# A minibinder for dephospho-CoA kinase

The target is dephospho-CoA kinase from Planctomycetota.

Target sequence: MTTSRAPVVGLIGGIGSGKSALARWVAGQRNVRILDADSAGHRALQNEAVRQRLCERFGEEILDETGVVSRPQLAAIVFGITPEHRQHRETLEQIVHPVIREDIRAQLQQAAADPAVELILLDAALLLEAGWNELCDAVVFVDTPRTIRQQRVQSNRNWSEDELQRREANQRSVTEKRAAADAVVDNSRSIEVAGGQFLEWFERQFRAPDCGRNQAGLAPA

Starting minibinder: RPPRPGMTPEEDQAQLEREAEELLRFMTRTKQLWFPPGLRGEGVERELEAFMEVFRATEREIEEALA

Predicted complex (target, then binder):
């Protein structure tokens, strides 16, 4: 059991939802520590044990000339629509997921040790699927309409068709994610509006209970 | 492209659509491996460009398979 610490709030949302931008905006307003799974994923591919296991399963051709895992070579092994590619994807995840999980847990421990930190945000695309919600005190769904998410993806050249396919493939999981969240933030307008909604919820949810003294004039024991 | 052994064209197309969907879900849940934050230096930028070439080639393969 750890002592009292800053709340941990997980952010979930669909592709193009803007949840990472929301996290950064909130961090500009409060003393916030953002735990970013992208950083953990990047470090996992640099991990020596992961490198060794990937080479054992996929061969040393996944390494570049300096002996570091090459993302293009790894992608060539796992990106594909055959059953063999699917098996390789499963193998990759079995190797990297435990390392990513431990990295995130270590980041959380460091953030929780800093008394100046008011809020810890966990920004993970698959927070619910990977069970990261068990690390969180609350989970917030960043809700952005499909048409706006599609527009944001299309404005990023070279991504539009791929993002559309991802959005359509995840349509039911977005509904499930929204239902599983403790709060929903509407990110259909500006990041400032969404951030304001988040901060209002955060203050209400995690404010000290001292304001509850007016309860029915109960006599102290 | 001929159907995989033991499948009608309709069955093969449906399975291909499932595989494409699974791949896209995989890309989403593993984005942290492919899109490192705060890219710095020529080596990292070149690696990302090479990855994007593989990514786009995969997109074309999916589109052609589903066309």
């Amino acid at each position: 059991m750890t002592t009292s610490r800053a709340p941990v709030v997980g952010l979930i949302g669909g592709i193009g939802s803007g949840k990472s931008a929301l996290a950064r905006w909130v961090a500009g307003q409060r003393n916030v520590r953002i735990l970013d799974a992208d950083s953990a994923g990047h470090r996992a591919l640099q991990n020596e044990a992961v490198r060794q296991r990937l080479c054992e399963r996929f061969g040393e051709e996944i390494l570049d000339e300096t002996g570091v895992v090459s993302r293009p070579q790894l992608a060539a092994i796992v990106f594909g629509i055959t059953p063999e590619h699917r098996q390789h994807r499963e193998t990759l995840e079995q190797i990297v997921h435990p390392v990513i999980r431990e990295d995130i847990r270590a980041q959380l421990q460091q953030a929780a040790a800093d008394p100046a930190v008011e809020l810890i945000l966990l920004d993970a695309a698959l927070l619910l699927e990977a069970g990261w919600n068990e690390l969180c005190d609350a989970v917030v769904f960043v809700d952005t309409p499909r048409t706006i998410r599609q527009q944001r993806v299309q404005s990023n050249r070279n991504w539009s068709e791929d993002e559309l396919q991802r959005r359509e493939a995840n349509q039911r999981s977005v509904t499930e994610k929204r239902a599983a969240a403790d709060a929903v933030v509407d990110n259909s307008r500006s990041i400032e509006v969404a951030g304001g909604q988040f901060l209002e919820w955060f203050e209400r949810q995690f404010r000290a209970p001292d304001c509850g003294r007016n309860q029915a004039g109960l006599a102290p024991a | 492209r001929p159907p995989r052994p033991g499948m009608t064209p309709e069955e093969d197309q449906a399975q291909l659509e499932r595989e494409a969907e699974e791949l896209l879900r995989f890309m989403t849940r593993t984005k942290q491996l492919w899109f490192p934050p705060g890219l710095r230096g020529e080596g990292v930028e070149r690696e990302l460009e090479a990855f994007m070439e593989v990514f786009r080639a995969t997109e074309r393969e999916i589109e052609e398979a589903l066309a």

All structures and mutation effects here are computed, not measured in experiments.

## Binder position 47 and target Arg71

Problem: Which way does predicted binding move with Glu47Gly and Ala50Leu?

Solution: Downward. Binder Glu47, in helix 2, forms a salt bridge and a hydrogen bond with target Arg71, while Ala50 rests on target Pro72. Neither replacement holds a steady contact, and the binder shifts. The starting sequence remains the working design.

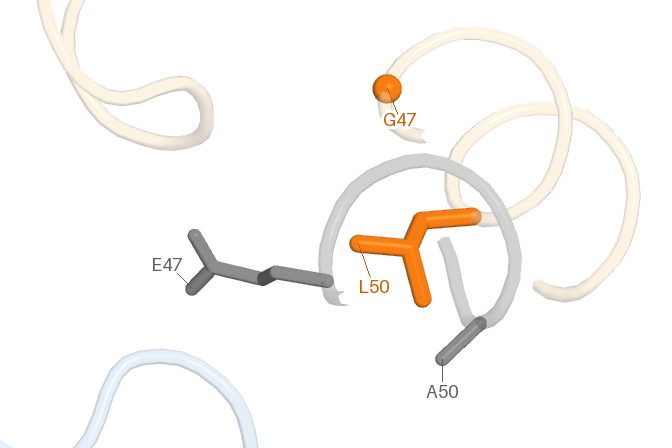
Glu47Gly and Ala50Leu, with old side chains gray and new ones orange; target residues, blue in these close-ups, are too distant to appear. The close-ups each come from a single predicted structure, whose polar contacts are dashed; the text goes by what most predictions agree on, which may be fewer bonds.

Problem: Gain, loss or no change from Glu21Trp with Glu47Met?

Solution: A large predicted loss. Trp21 gives helix 1 a contact with target Asn170, but uncharged Met47 cannot replace the salt bridge to target Arg71. The binder's loop also slips off target Asp38 and His42.

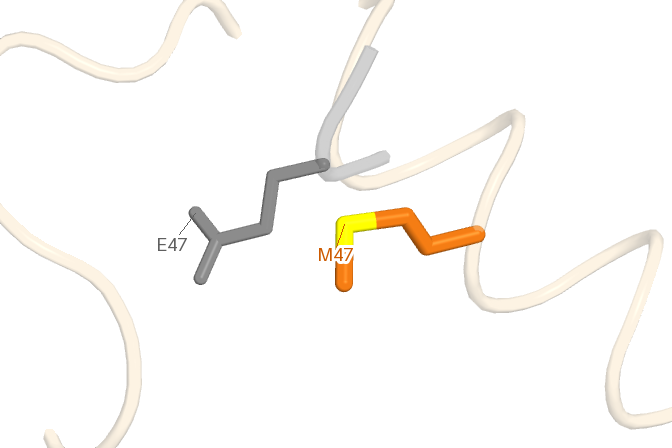
Glu47Met, with no target residue near enough to draw.

## Helix 1 and the adjoining loop

Problem: Do Gln32Lys and Leu33Asp leave predicted binding intact?

Solution: No, they impair it severely, leaving no reliable pose. Near the end of helix 1, Gln32 touches target Ala37, Asp38 and Gly41, and Leu33 lies against target Leu45 and Val96. A short, charged aspartate may suit that greasy spot poorly in this pose.

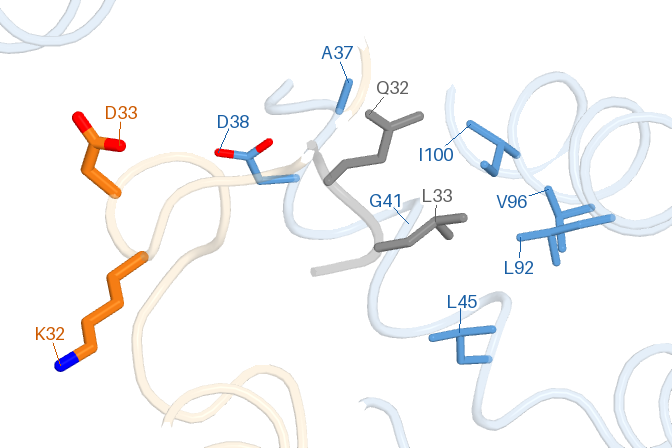
Leu33Asp and Gln32Lys overlaid on the earlier pose, near target Asp38, Leu45 and Val96.

Problem: In which direction do Glu21Phe and Ile62Tyr take modelled binding?

Solution: Sharply downward. Phe21 reaches target Arg166 and Asn170, while Tyr62, like the isoleucine, only grazes target Ile81. The binder shifts and Glu47 loses its hydrogen bond and packing with target Arg71, which may outweigh the new contacts.

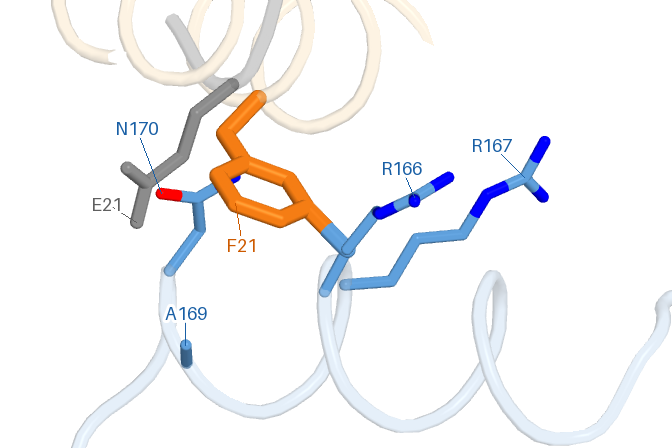
Glu21Phe beside target Arg166 and Asn170.

Problem: Are Phe35Ala and Phe51Tyr a gain, a loss or neutral?

Solution: A predicted loss. Loop residue Phe35 lies against target Trp159, whereas alanine merely brushes target Arg71. Tyr51 keeps the phenylalanine's contacts with target Ala75 and Phe79, so the missing ring at 35 is the likelier cause.

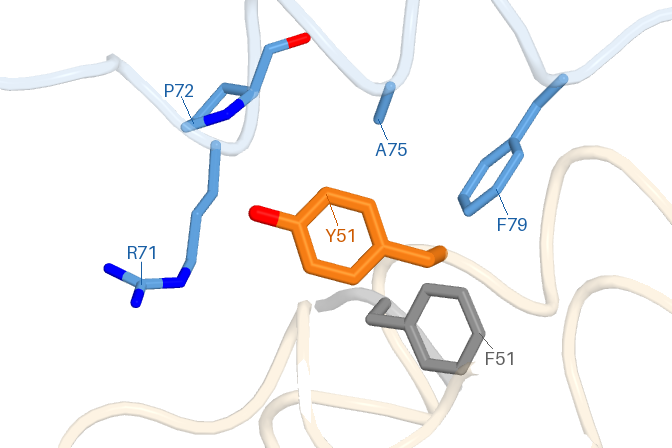
Phe51Tyr with target Ala75 and Phe79.

Problem: Does modelled binding survive Glu19Thr with Thr28Phe?

Solution: Yes, essentially untouched. Thr19 gives up the salt bridge to target Arg86, while Phe28 meets target Leu164, Glu168 and Gln171, where threonine hardly reached the target. These effects may cancel, and the mutant is not kept.

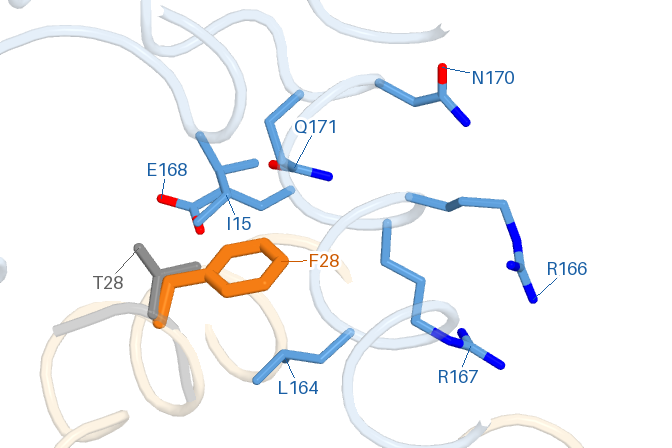
Thr28Phe among target Leu164, Glu168 and Gln171.

Problem: Which way does computed binding go with Lys31His and Glu59Asp?

Solution: It deteriorates. His31 touches target Leu126 where lysine had no steady partner, and position 59 stays off the target. The contacts do not explain the decline.

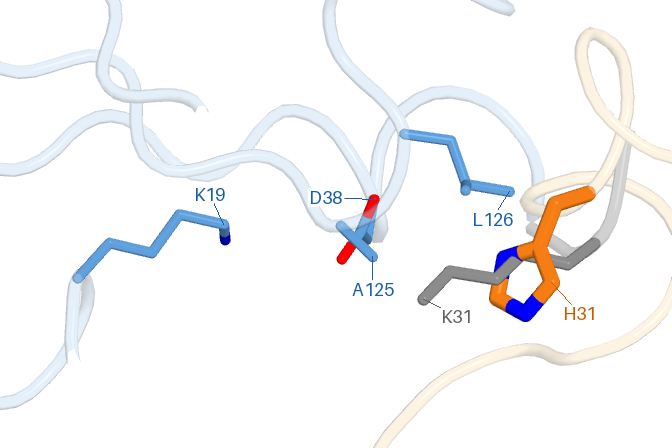
Lys31His near target Asp38 and Leu126.

Problem: Gain, loss or no change from Trp34Glu with Pro37His?

Solution: A large predicted loss, with no dependable pose. Binder Trp34 nestles among target Arg71, Leu74, Ala75, Val78, Phe79 and Leu92, a mostly hydrophobic pocket that probably disfavors a carboxylate. Loop residue Pro37, which rests on target Asp38, is replaced too, so the cause may be shared.

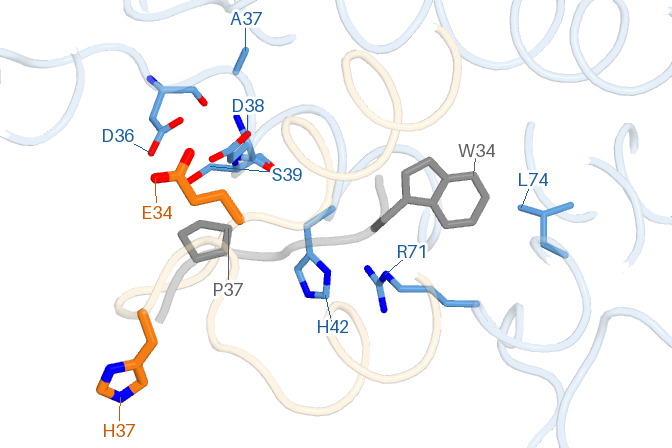
Trp34Glu and Pro37His overlaid on the earlier pose, near target Asp38, Arg71 and Leu74.

## Helix 2 and the region around the loop

Problem: Do Glu47Met and Glu59Pro preserve predicted binding?

Solution: No, it falls steeply. Met47 trades target Arg71 and Pro72 for Phe79, and the loop leaves target Asp38 and His42. Pro59 makes no steady contact and may distort helix 2, since proline lacks a backbone hydrogen-bond donor.

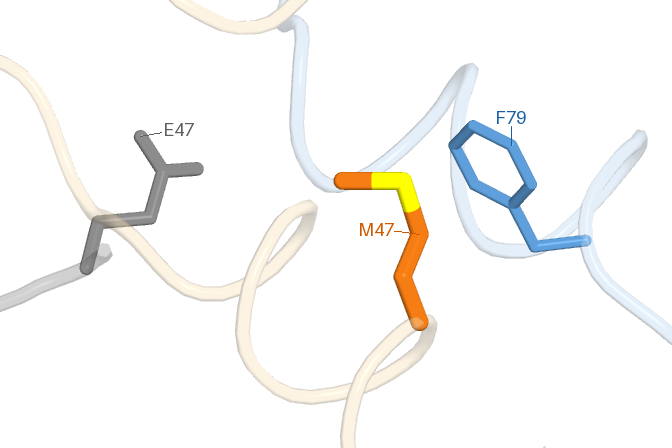
Glu47Met next to target Phe79.

Problem: Where do Arg56Leu and Ile62Thr send modelled binding?

Solution: Downward. Position 56 has no steady partner before or after, and Thr62 loses a faint touch on target Ile81. Binder Glu47 also releases target Arg71, suggesting an indirect effect.

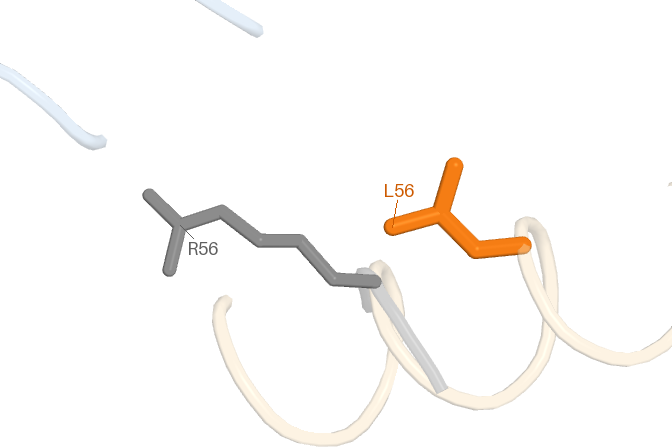
Arg56Leu, with no target residue within drawing range.

Problem: Do Thr28Tyr and Lys31Tyr bring a gain, a loss or neither?

Solution: A predicted loss. Both helix 1 tyrosines reach target Leu126, and Tyr31 hydrogen-bonds to target Asp38. However, the binder shifts, Glu47 loses its hydrogen bond to target Arg71, and binder Arg46 approaches the like-charged target Arg157. These costs may exceed the benefit of the rings.

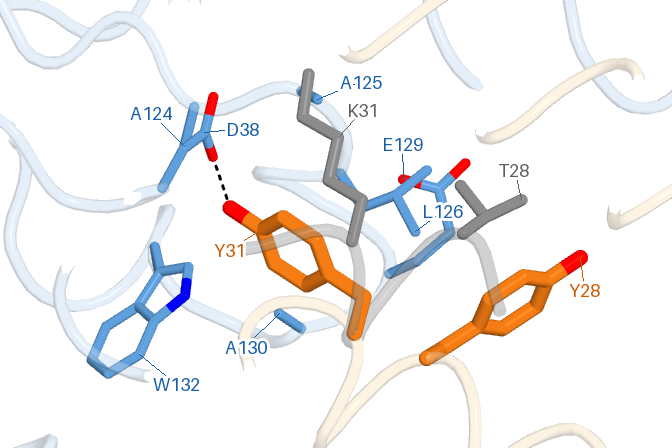
Lys31Tyr and Thr28Tyr near target Asp38, Leu126 and Glu129.

Problem: Does computed binding hold up under Pro37Leu with Glu59Phe?

Solution: No, it drops heavily and no trustworthy pose emerges. Binder Pro37 contacts target Asp38, and its rigid ring may shape the loop. Glu59 has no steady contact to lose, though its replacement could still contribute.

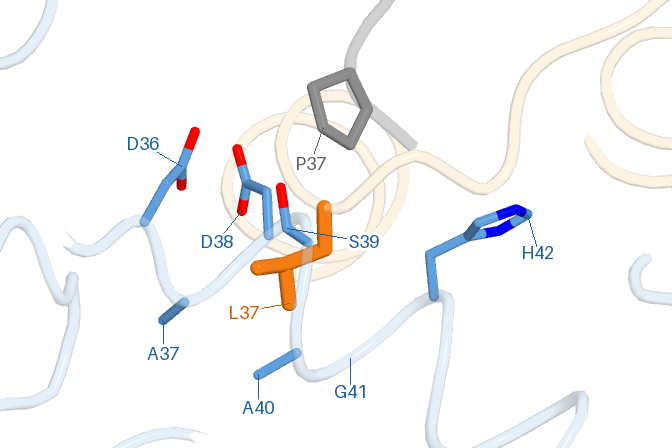
Pro37Leu overlaid on the earlier pose, near target Asp38 and His42.

Problem: Which way do Phe26Arg and Lys31Asn move predicted binding?

Solution: Far downward, with no convincing pose. In helix 1, Lys31 has no steady partner, but Phe26 lies against target Val78, Phe79, Arg89 and Glu93. Arginine would remove that aromatic packing and may be repelled by target Arg89.

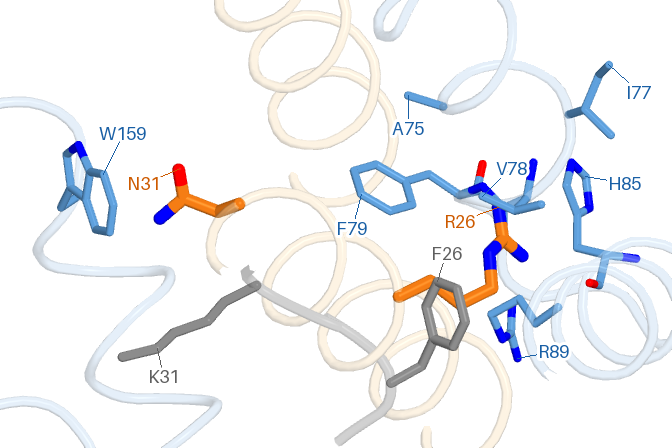
Phe26Arg and Lys31Asn overlaid on the earlier pose, near target Val78, Phe79 and Arg89.

Problem: Gain, loss or no change from Glu21Pro with Glu47Pro?

Solution: A predicted loss. Neither proline holds a target contact, and each may strain its helix. The salt bridge to target Arg71 disappears, and helix 2 loses packing on target Pro72, Ala75 and Phe79.

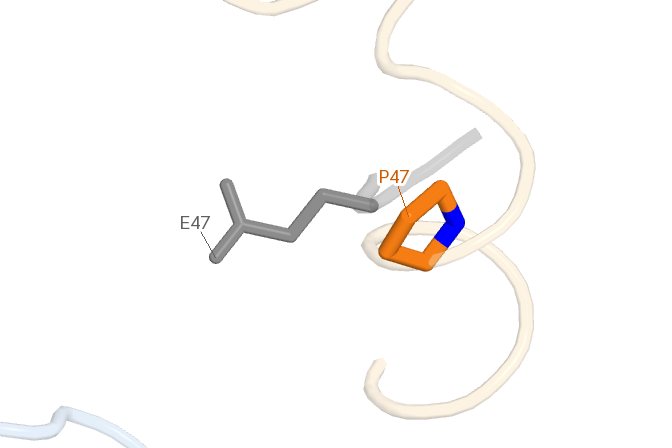
Glu47Pro, with no target residue close enough to show.

## The side facing target Arg166 to Asn170

Problem: Do Phe55Trp and Glu61Gln leave modelled binding intact?

Solution: Yes, and they improve it. In helix 2, Trp55 skims target Arg166 as well as Phe79, while Gln61, like the glutamate, only grazes target Ile81. The binder shifts, bringing Thr28 onto target Asn170, Thr30 onto target Phe79, and Leu33 into a backbone hydrogen bond with target His42. This reseating may matter more than either side chain's light contacts. The mutant becomes the working design.

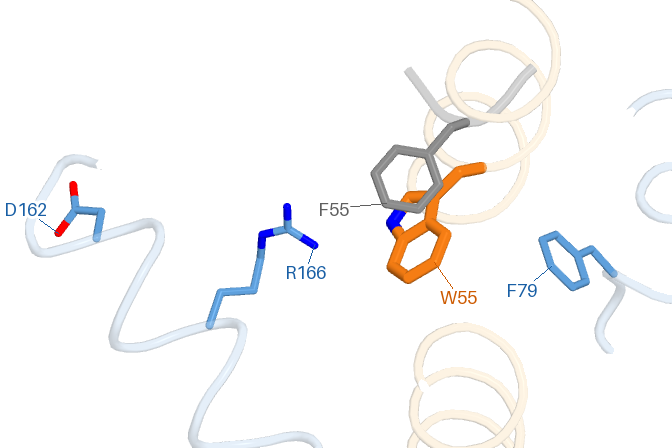
Phe55Trp with target Phe79 and Arg166.

Problem: Starting from this working design, which way do Lys31Leu and Leu33Glu move predicted binding?

Solution: Upward. Leu31 packs against target Arg167, which might repel a lysine. Glu33 loses a contact with target Gly41 but keeps the backbone bond to target His42. Binder Thr28, Phe35 and Pro37 gain contacts with target Ala169, Arg167 and Arg157, respectively. Position 33 has already left target Leu45 and Val96, which may explain why an acid is tolerated here, unlike in the earlier aspartate mutant. Both mutations join the working design.

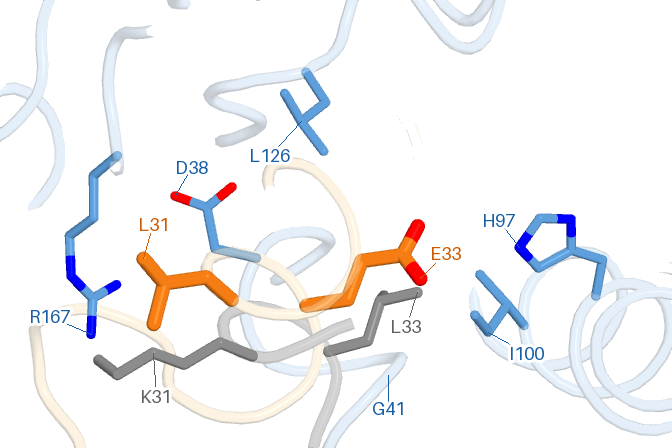
Leu33Glu and Lys31Leu near target Gly41, Leu126 and Arg167.

Problem: Are Glu19Lys and Arg25Gln a gain, a loss or neutral?

Solution: No change is predicted to speak of. Lys19 drops the salt bridge to target Arg86, and Gln25 has only a faint version of the arginine's contact with target Asn170. Both helix 1 contacts appear dispensable, and the working design stays as it is.

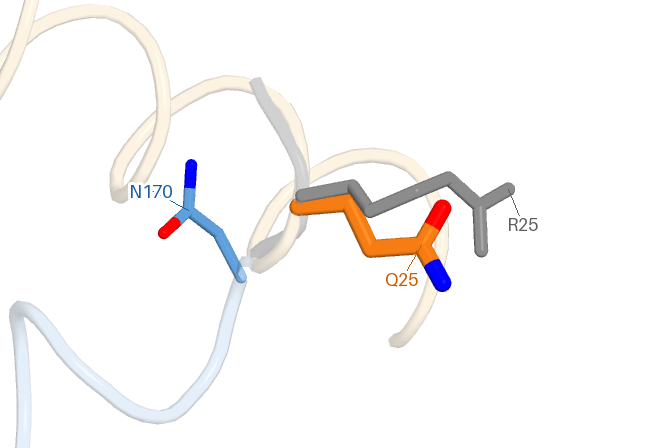
Arg25Gln beside target Asn170.

## What the target wants

The best design carries Lys31Leu, Leu33Glu, Phe55Trp and Glu61Gln. It is predicted to bind far better than the start, with a confidently modelled interface.

Final minibinder: RPPRPGMTPEEDQAQLEREAEELLRFMTRTLQEWFPPGLRGEGVERELEAFMEVWRATERQIEEALA

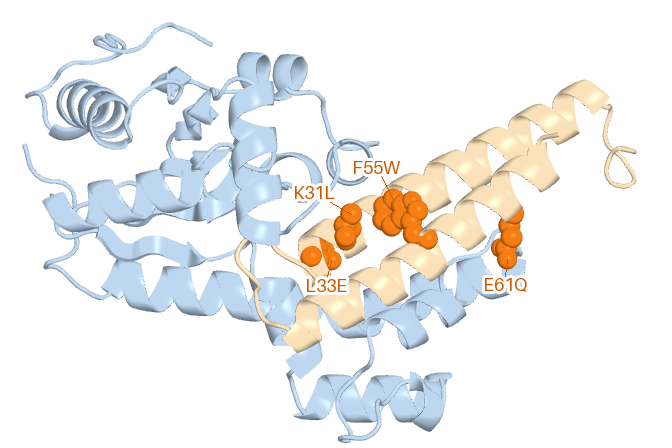
The final complex, with the target pale blue, the binder pale orange and the mutated side chains as orange spheres.

Because mutations come in pairs, individual roles are inferred. The predictions favor a hydrophobic core, with binder Trp34 among target Leu45, Leu74, Ala75 and Leu92, and binder Leu23, Phe26, Met27, Phe51 and Val54 around target Phe79. They also favor glutamate at binder position 47 for target Arg71, and a loop that retains Phe35 and Pro37.

Along the target's arginine-rich edge, the favored design places Leu31 against Arg167, and Met52, Trp55 and Glu59 against Arg166. Binder position 33 bonds through its backbone and accepts glutamate in this pose, while the salt bridge from binder Glu19 appears optional.

The predictions argue against charges at binder positions 26 and 34, prolines within the helices, and aromatic additions at 21 or 31, whose new contacts come with poorer modelled binding in every mutant tried.